Researcher: The target is a hydrogenase expression/formation protein from Sutterella, possibly just one domain of it: MAKPKPPVEAVVDTAVHPLFARLREEAGFAEFSGATLETMLEAPGLKMVLFAEDPNLRRETLDIAVIGPELRKALGAAVASGWYTAVSEGRALGARYGIRKFPAVALFRGAEYLGAAEGLMGWDEYIQALVEIGSREKGPSRTIAILQKTED
The starting design is a 64-residue minibinder: SLSREERERLEREIWSEMIAEFLEFARYARRKSGGGDKEEFKEILSEGYKIMKERFREAVERLQ

Predicted complex (target, then binder):
């Protein structure tokens, strides 16, 4: 027999859910999808990017909609804009950057991915992770061949 | 005396200034380490964060 459907009140529609409305309207985070990825990448400066997963599949996504605005406020003027993935695409888009635990809070500088705090963590852990990531000159290296020309 | 809203605003401003300084410290510390031991760098950041938090607590208490 198939598993019973979850109760109706367990279904979250982010288009109308109050947390996502506040994320967009009060905290100023913009949604993007694979189709609009270039729009996010073209925005200048240090950007906070929330890689969300469908909250009906991973309830922790609701928590990141709460904590994301607070983290952006805590980083202050250092963060030029906030973004979040369309929830149906968050896992796929995040995987392109090597993100393996969701939800994740990432920092980009312009089009450059710097890194992400993956999964839920405590407030102090988030701040330290995001400061460490924000201190990077560039994101994770894909190739070390130039750096490895010197003798080992 | 400060209203609740004014206190909260000043607390956010103090924190924002300290975070900006901490971020610059992190960038400086990373450059000076030359990309050295990643665990040592993270320990430096952890200790710096503890110091920043204590300074923040002290600054907020002065708003009382």
């Amino acid at each position: 027999m198939a598993k019973p459907k979850p109760p109706v009140e367990a279904v979250v529609d982010t288009a109308v859910h109050p947390l996502f409305a506040r994320l967009r309207e009060e905290a100023g985070f913009a949604e993007f999808s694979g189709a609009t990825l270039e729009t996010m990448l073209e925005a200048p400066g240090l950007k906070m990017v929330l890689f969300a997963e469908d909250p009906n599949l991973r309830r922790e996504t609701l928590d990141i909609a709460v904590i994301g605005p607070e983290l952006r406020k805590a980083l202050g003027a250092a963060v030029a804009s906030g973004w979040y993935t369309a929830v149906s695409e968050g896992r796929a888009l995040g995987a392109r950057y090597g993100i393996r635990k969701f939800p994740a809070v990432a920092l980009f500088r312009g089009a450059e991915y710097l890194g992400a705090a993956e999964g839920l963590m405590g407030w102090d852990e988030y701040i330290q992770a995001l400061v460490e990531i924000g201190s990077r000159e560039k994101g994770p290296s894909r190739t070390i061949a130039i750096l490895q020309k010197t003798e080992d | 005396s400060l209203s609740r809203e004014e206190r909260e605003r000043l607390e956010r401003e103090i924190w924002s200034e300290m975070i900006a300084e901490f971020l610059e410290f992190a960038r400086y510390a990373r450059r000076k380490s030359g990309g050295g031991d990643k665990e040592e760098f993270k320990e430096i950041l952890s200790e710096g964060y503890k110091i920043m938090k204590e300074r923040f607590r002290e600054a907020v208490e002065r708003l009382q």
How does it sit?

Modeller: Every structure and outcome here is computed by comparing predicted interfaces, and none is measured. The binder lays two helices against the target. On the first, W15 and I19 meet the target's A74 and L75, F22 and L23 cover V131, and R27 and R30 reach S135, with R30 also forming a salt bridge to E132. On the second, F41 and L45 rest against E132, Y49 lies along D124, I127 and Q128, and K53 pairs with D124.

Researcher: The first step is I19→L/K38→Q/S46→R. Which way does predicted binding move?

Modeller: Upward, making this the current lead, with all three swaps carried forward. The binder's I19 touched only L75, whereas leucine spans the target's A74, L75 and I127. On the second helix, Q38 just grazes E132, and R46 grazes Q128 as serine did. W15 and R30 lose their hydrogen bonds to the target's backbone. Fuller nonpolar packing by leucine is a plausible cause, but the swaps come together, so none can take the credit.

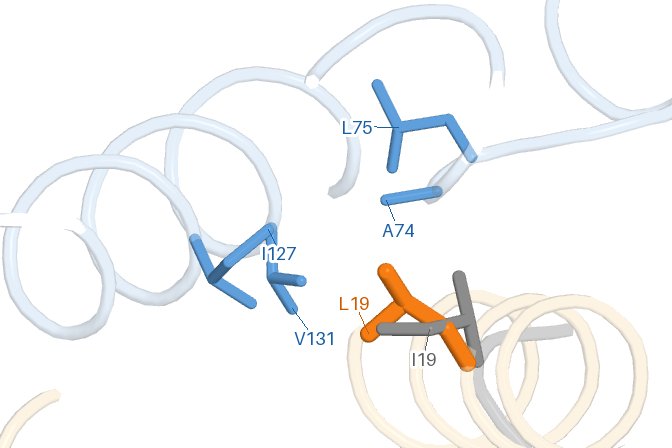
I19→L beside the target's A74, L75, I127 and V131, with the old side chain gray, the new one orange and target residues blue. Only one of the repeated predictions is pictured each time, with dashes for its possible hydrogen bonds; the discussion ignores those that don't recur across predictions.

Researcher: Would Q38→K/Y49→F/K53→F hurt the binder's modelled grip?

Modeller: Yes, severely, and the model no longer places the binder reliably. In the current lead, Y49 hydrogen-bonds to the target's D124 and K53 forms a salt bridge with it. Phenylalanine can do neither, so leaving that carboxylate without these partners is a likely cause, though the blame can't be divided among the swaps.

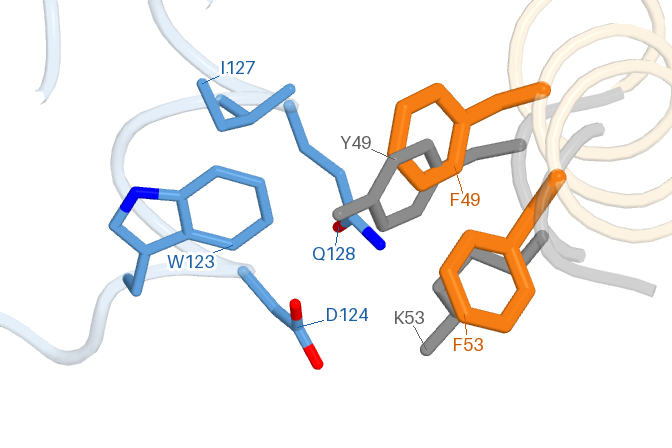
Y49→F and K53→F near the target's W123, D124, I127 and Q128.

Researcher: Suppose I say F22→K/R31→H/L45→W impairs predicted recognition. True?

Modeller: True, and badly, with no dependable binding position left. The binder's F22 covered V131, R31 paired with E137, and L45 lay against E132. The swaps bring a charge to a nonpolar spot, remove a reliable positive charge and add a bulky ring. Any of these might be responsible.

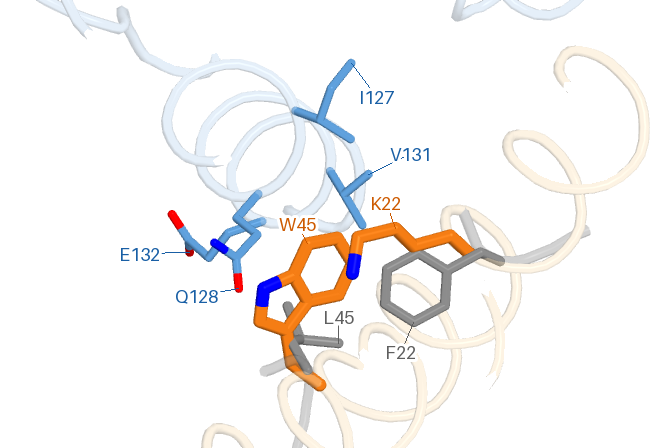
L45→W and F22→K laid onto the earlier design's pose, with the target's I127, Q128, V131 and E132.

Researcher: For F22→L alone, what is the direction of any change?

Modeller: Predicted binding stays about level, so the current lead keeps F22. Leucine on this first helix still covers the target's V131. That suggests the position can manage without an aromatic ring, provided enough nonpolar surface reaches the valine.

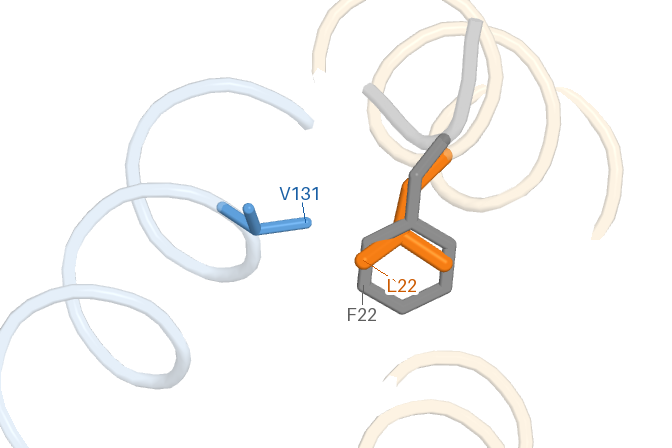
F22→L next to the target's V131.

Researcher: Does K53→Y cost the binder any grip?

Modeller: Yes, it is predicted to weaken binding greatly. Lysine's salt bridge to the target's D124 disappears, and tyrosine finds no lasting contact. The binder's S16 gains a hydrogen bond to the backbone of K73, but that doesn't compensate. I infer that the charge pairing matters, and a neutral ring is a poor substitute.

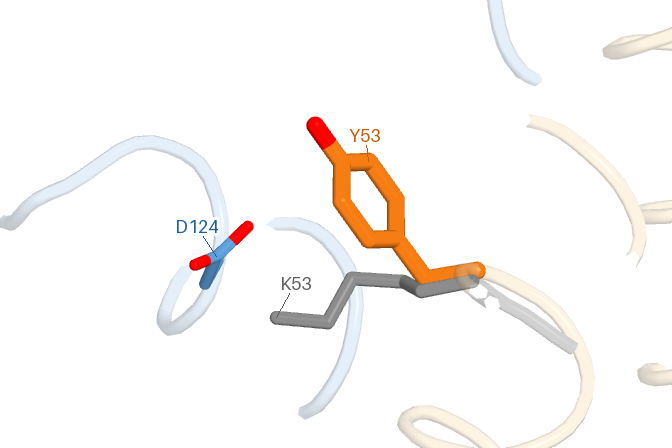
K53→Y next to the target's D124.

Researcher: Is it true that F22→I impairs recognition?

Modeller: True, the predicted loss is large. Isoleucine only brushes the target's V131, although the binder's L19 and L45 now contact it. Leucine has the same atoms and was tolerated, so shape is the likely difference. Isoleucine branches right beside the backbone, which may keep its bulk from reaching the valine.

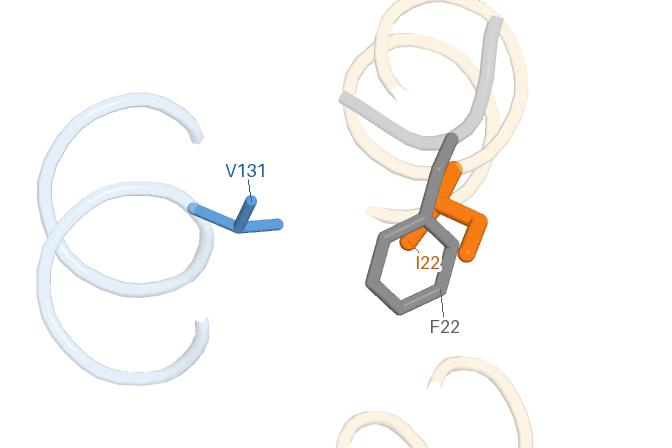
F22→I next to the target's V131.

Researcher: Which way does R46→T send things?

Modeller: Neither way to speak of in the prediction, and R46 stays. Arginine and threonine both just skim the target's Q128. Such different side chains faring alike suggests that this second-helix position is peripheral.

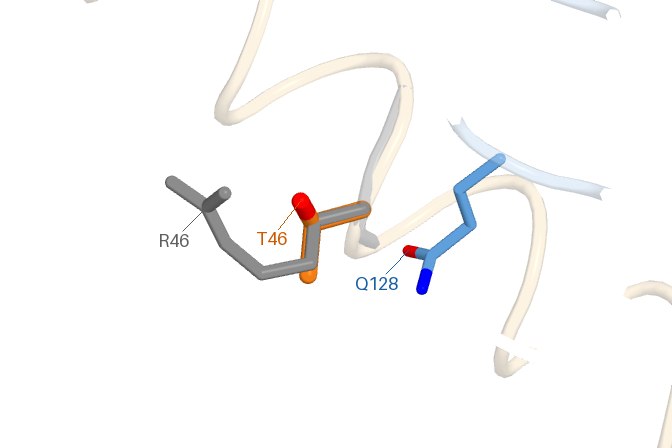
R46→T next to the target's Q128.

Researcher: Would A26→Y loosen the binder's hold?

Modeller: Yes, the expected hold is far weaker. Alanine, on the first helix, lightly touched the target's V131 and S135. Tyrosine presses against S135, while the binder's R30 loses its packing with R136 and L45 picks up Q128 and V131. The ring may be too big for the gap, shifting its neighbours, so added contacts need not mean a better fit.

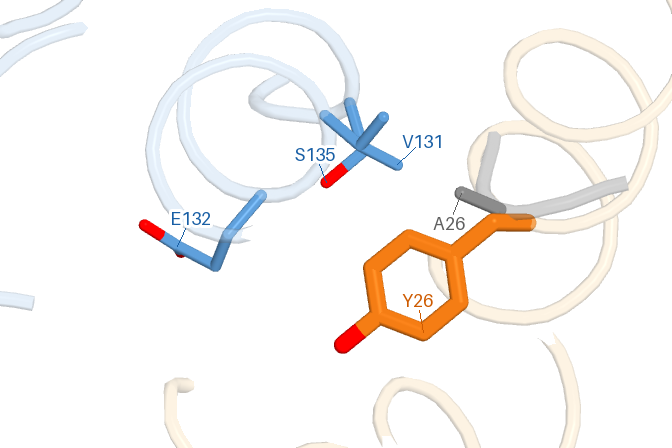
A26→Y among the target's V131, E132 and S135.

Researcher: My claim is that L19→E/R31→E/L45→Y impairs recognition. Does it stand?

Modeller: It does: predicted binding falls sharply, and the binder's placement becomes uncertain. Glutamate replaces the leucine nestled among the target's A74, L75 and I127, where a charge would be costly to bury. Another glutamate replaces the arginine paired with E137, inviting repulsion, and tyrosine adds bulk beside E132. All are plausible causes, but none is isolated.

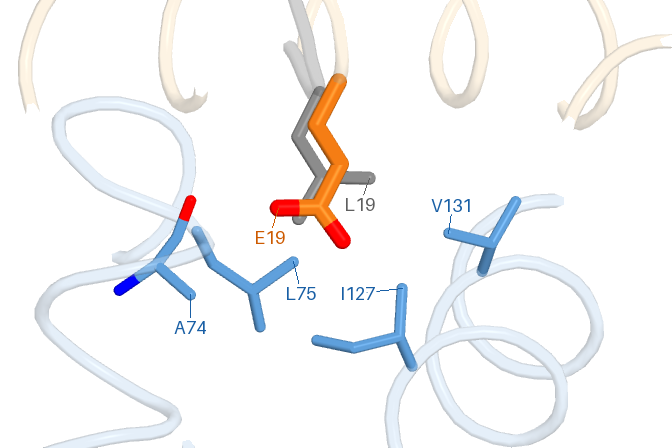
L19→E laid onto the earlier design's pose, with the target's A74, L75, I127 and V131.

Researcher: And the direction for F22→A?

Modeller: Steeply downward for predicted binding. The phenylalanine covered the target's V131, and with only a methyl group there the model cannot settle on a bound arrangement. Since this swap comes alone, it argues that filling the space beside V131 is central to the interface.

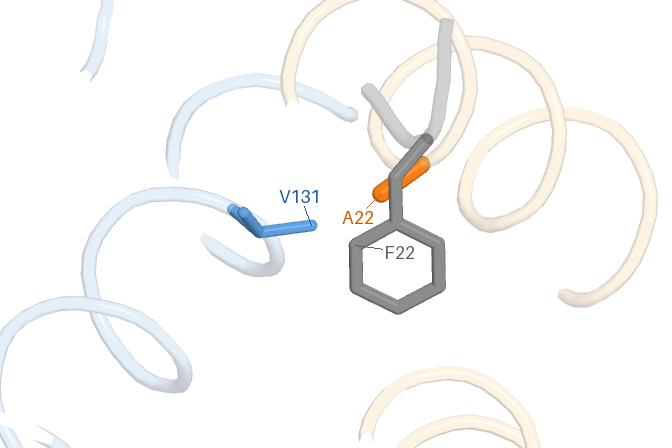
F22→A next to the target's V131.

Researcher: Is F41→H bad for the binder's grip?

Modeller: Yes, modelled binding weakens. In the current lead, this second-helix phenylalanine has only glancing contact with the target's E132 and S135, while histidine hydrogen-bonds to S135. The contacts don't explain the decline. Perhaps the larger, less polar ring helps support the binder's own helices.

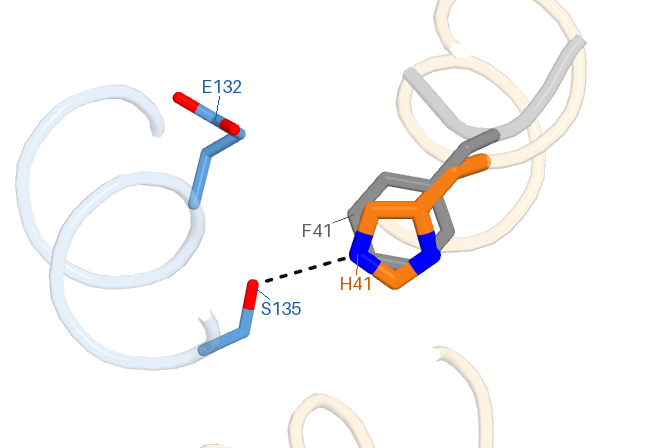
F41→H near the target's E132 and S135.

Researcher: True or false: R27→A impairs recognition?

Modeller: True, and by a wide margin in the prediction. The binder's arginine lay against S135, close to the target's like-charged R109. Alanine removes that possible repulsion but hardly reaches S135, and a new hydrogen bond from the binder's S16 to the K73 backbone doesn't rescue it. The long side chain's packing seems to outweigh any charge penalty.

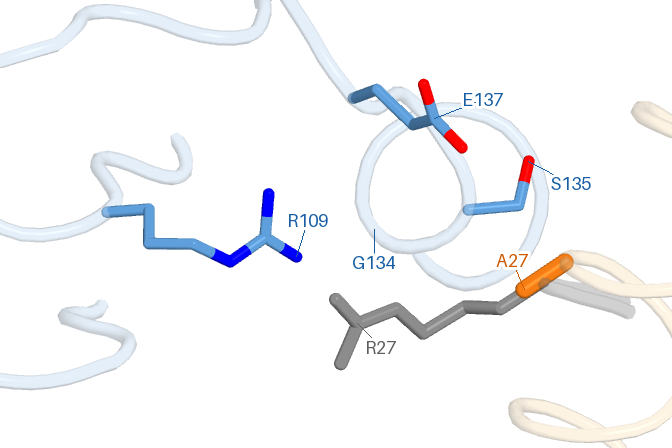
R27→A near the target's R109, G134, S135 and E137.

Researcher: Where does Y49→F take binding on its own?

Modeller: Downward in the prediction, though less drastically than in the earlier combination. The ring still lies along the target's D124, I127 and Q128, but the hydrogen bond to D124 is gone. Only a hydroxyl separates these side chains, which points to that bond being useful.

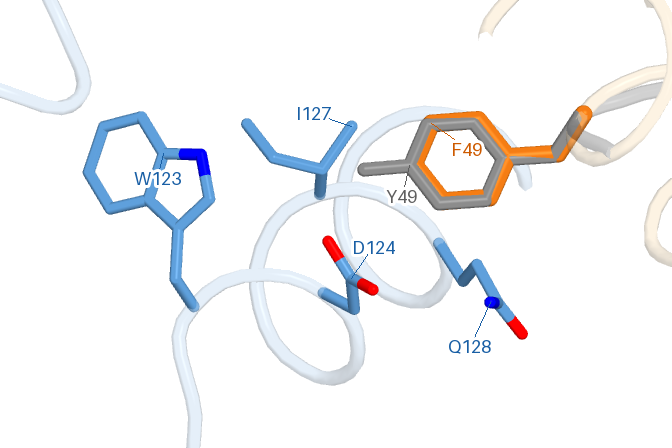
Y49→F near the target's W123, D124, I127 and Q128.

Researcher: Would F22→Y hurt the grip?

Modeller: Yes, it is expected to weaken it. Tyrosine still covers the target's V131, and the binder's R27 gains a hydrogen bond to the backbone of G134, so the contacts don't account for the loss. The added hydroxyl may be unwelcome in a nonpolar spot that accepts phenylalanine and leucine.

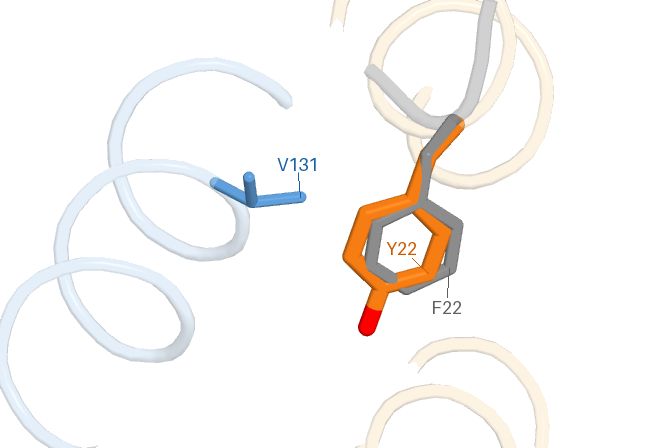
F22→Y next to the target's V131.

Researcher: Say W15→F impairs recognition. True?

Modeller: Not true; predicted recognition improves, and this becomes the current lead. Phenylalanine rests against the target's A74 as tryptophan did, and the neighbouring binder residue S16 gains a hydrogen bond to the A74 backbone. Tryptophan's own bond there had already gone in the first step, so little is sacrificed. The smaller ring may let the first helix seat more snugly.

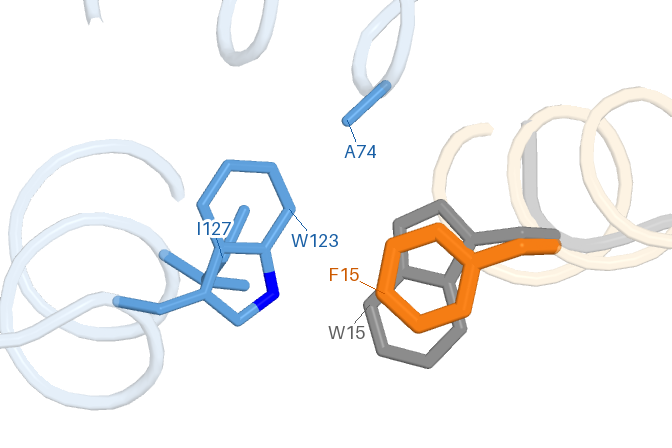
W15→F near the target's A74, W123 and I127.

Researcher: What direction does E43→R/R46→S/I51→R give?

Modeller: Essentially no predicted change, so the current lead stands. The binder's positions 43 and 51, on the second helix, have no persistent contact with the target before or after. Serine at 46 skims Q128 as arginine did, which fits a position at the margin.

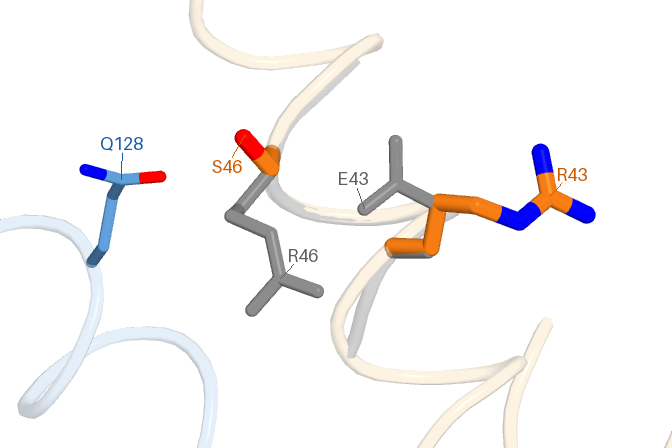
R46→S and E43→R, shown with the target's Q128.

Researcher: Which design comes out best overall?

Modeller: The one carrying W15→F/I19→L/K38→Q/S46→R. It is predicted to bind far better than the start, and its modelled interface is confident. Its sequence is: SLSREERERLEREIFSEMLAEFLEFARYARRKSGGGDQEEFKEILREGYKIMKERFREAVERLQ

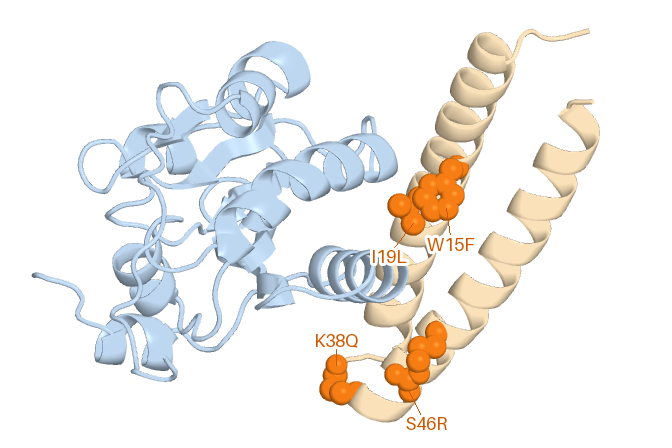
The whole final complex, with the target pale blue, the binder pale orange and side chains that differ from the start as orange spheres.

Researcher: So what does this target want from a binder?

Modeller: The predictions favor a well-fitted nonpolar centre with polar partners around it. On the binder's first helix, that means phenylalanine over tryptophan at 15, beside the target's A74, with S16 bonding to the nearby backbone. Leucine at 19 reaches A74, L75 and I127, though its benefit is never isolated. Position 22 needs phenylalanine or leucine against V131, while alanine, isoleucine and tyrosine all fare worse. Position 26 does better small, and 27 favors arginine over alanine beside S135.

On the second helix, the predictions favor tyrosine at 49 and lysine at 53, giving the target's D124 a hydrogen bond and a salt bridge, and phenylalanine over histidine at 41. The binder's L23, R30, R31, K42 and L45 also contact the target, but none is tested alone. Positions 43, 46 and 51 appear tolerant. The changes to avoid are those that strip D124 of its partners, leave V131 poorly covered, crowd position 26 or, less certainly, put a charge in the nonpolar centre.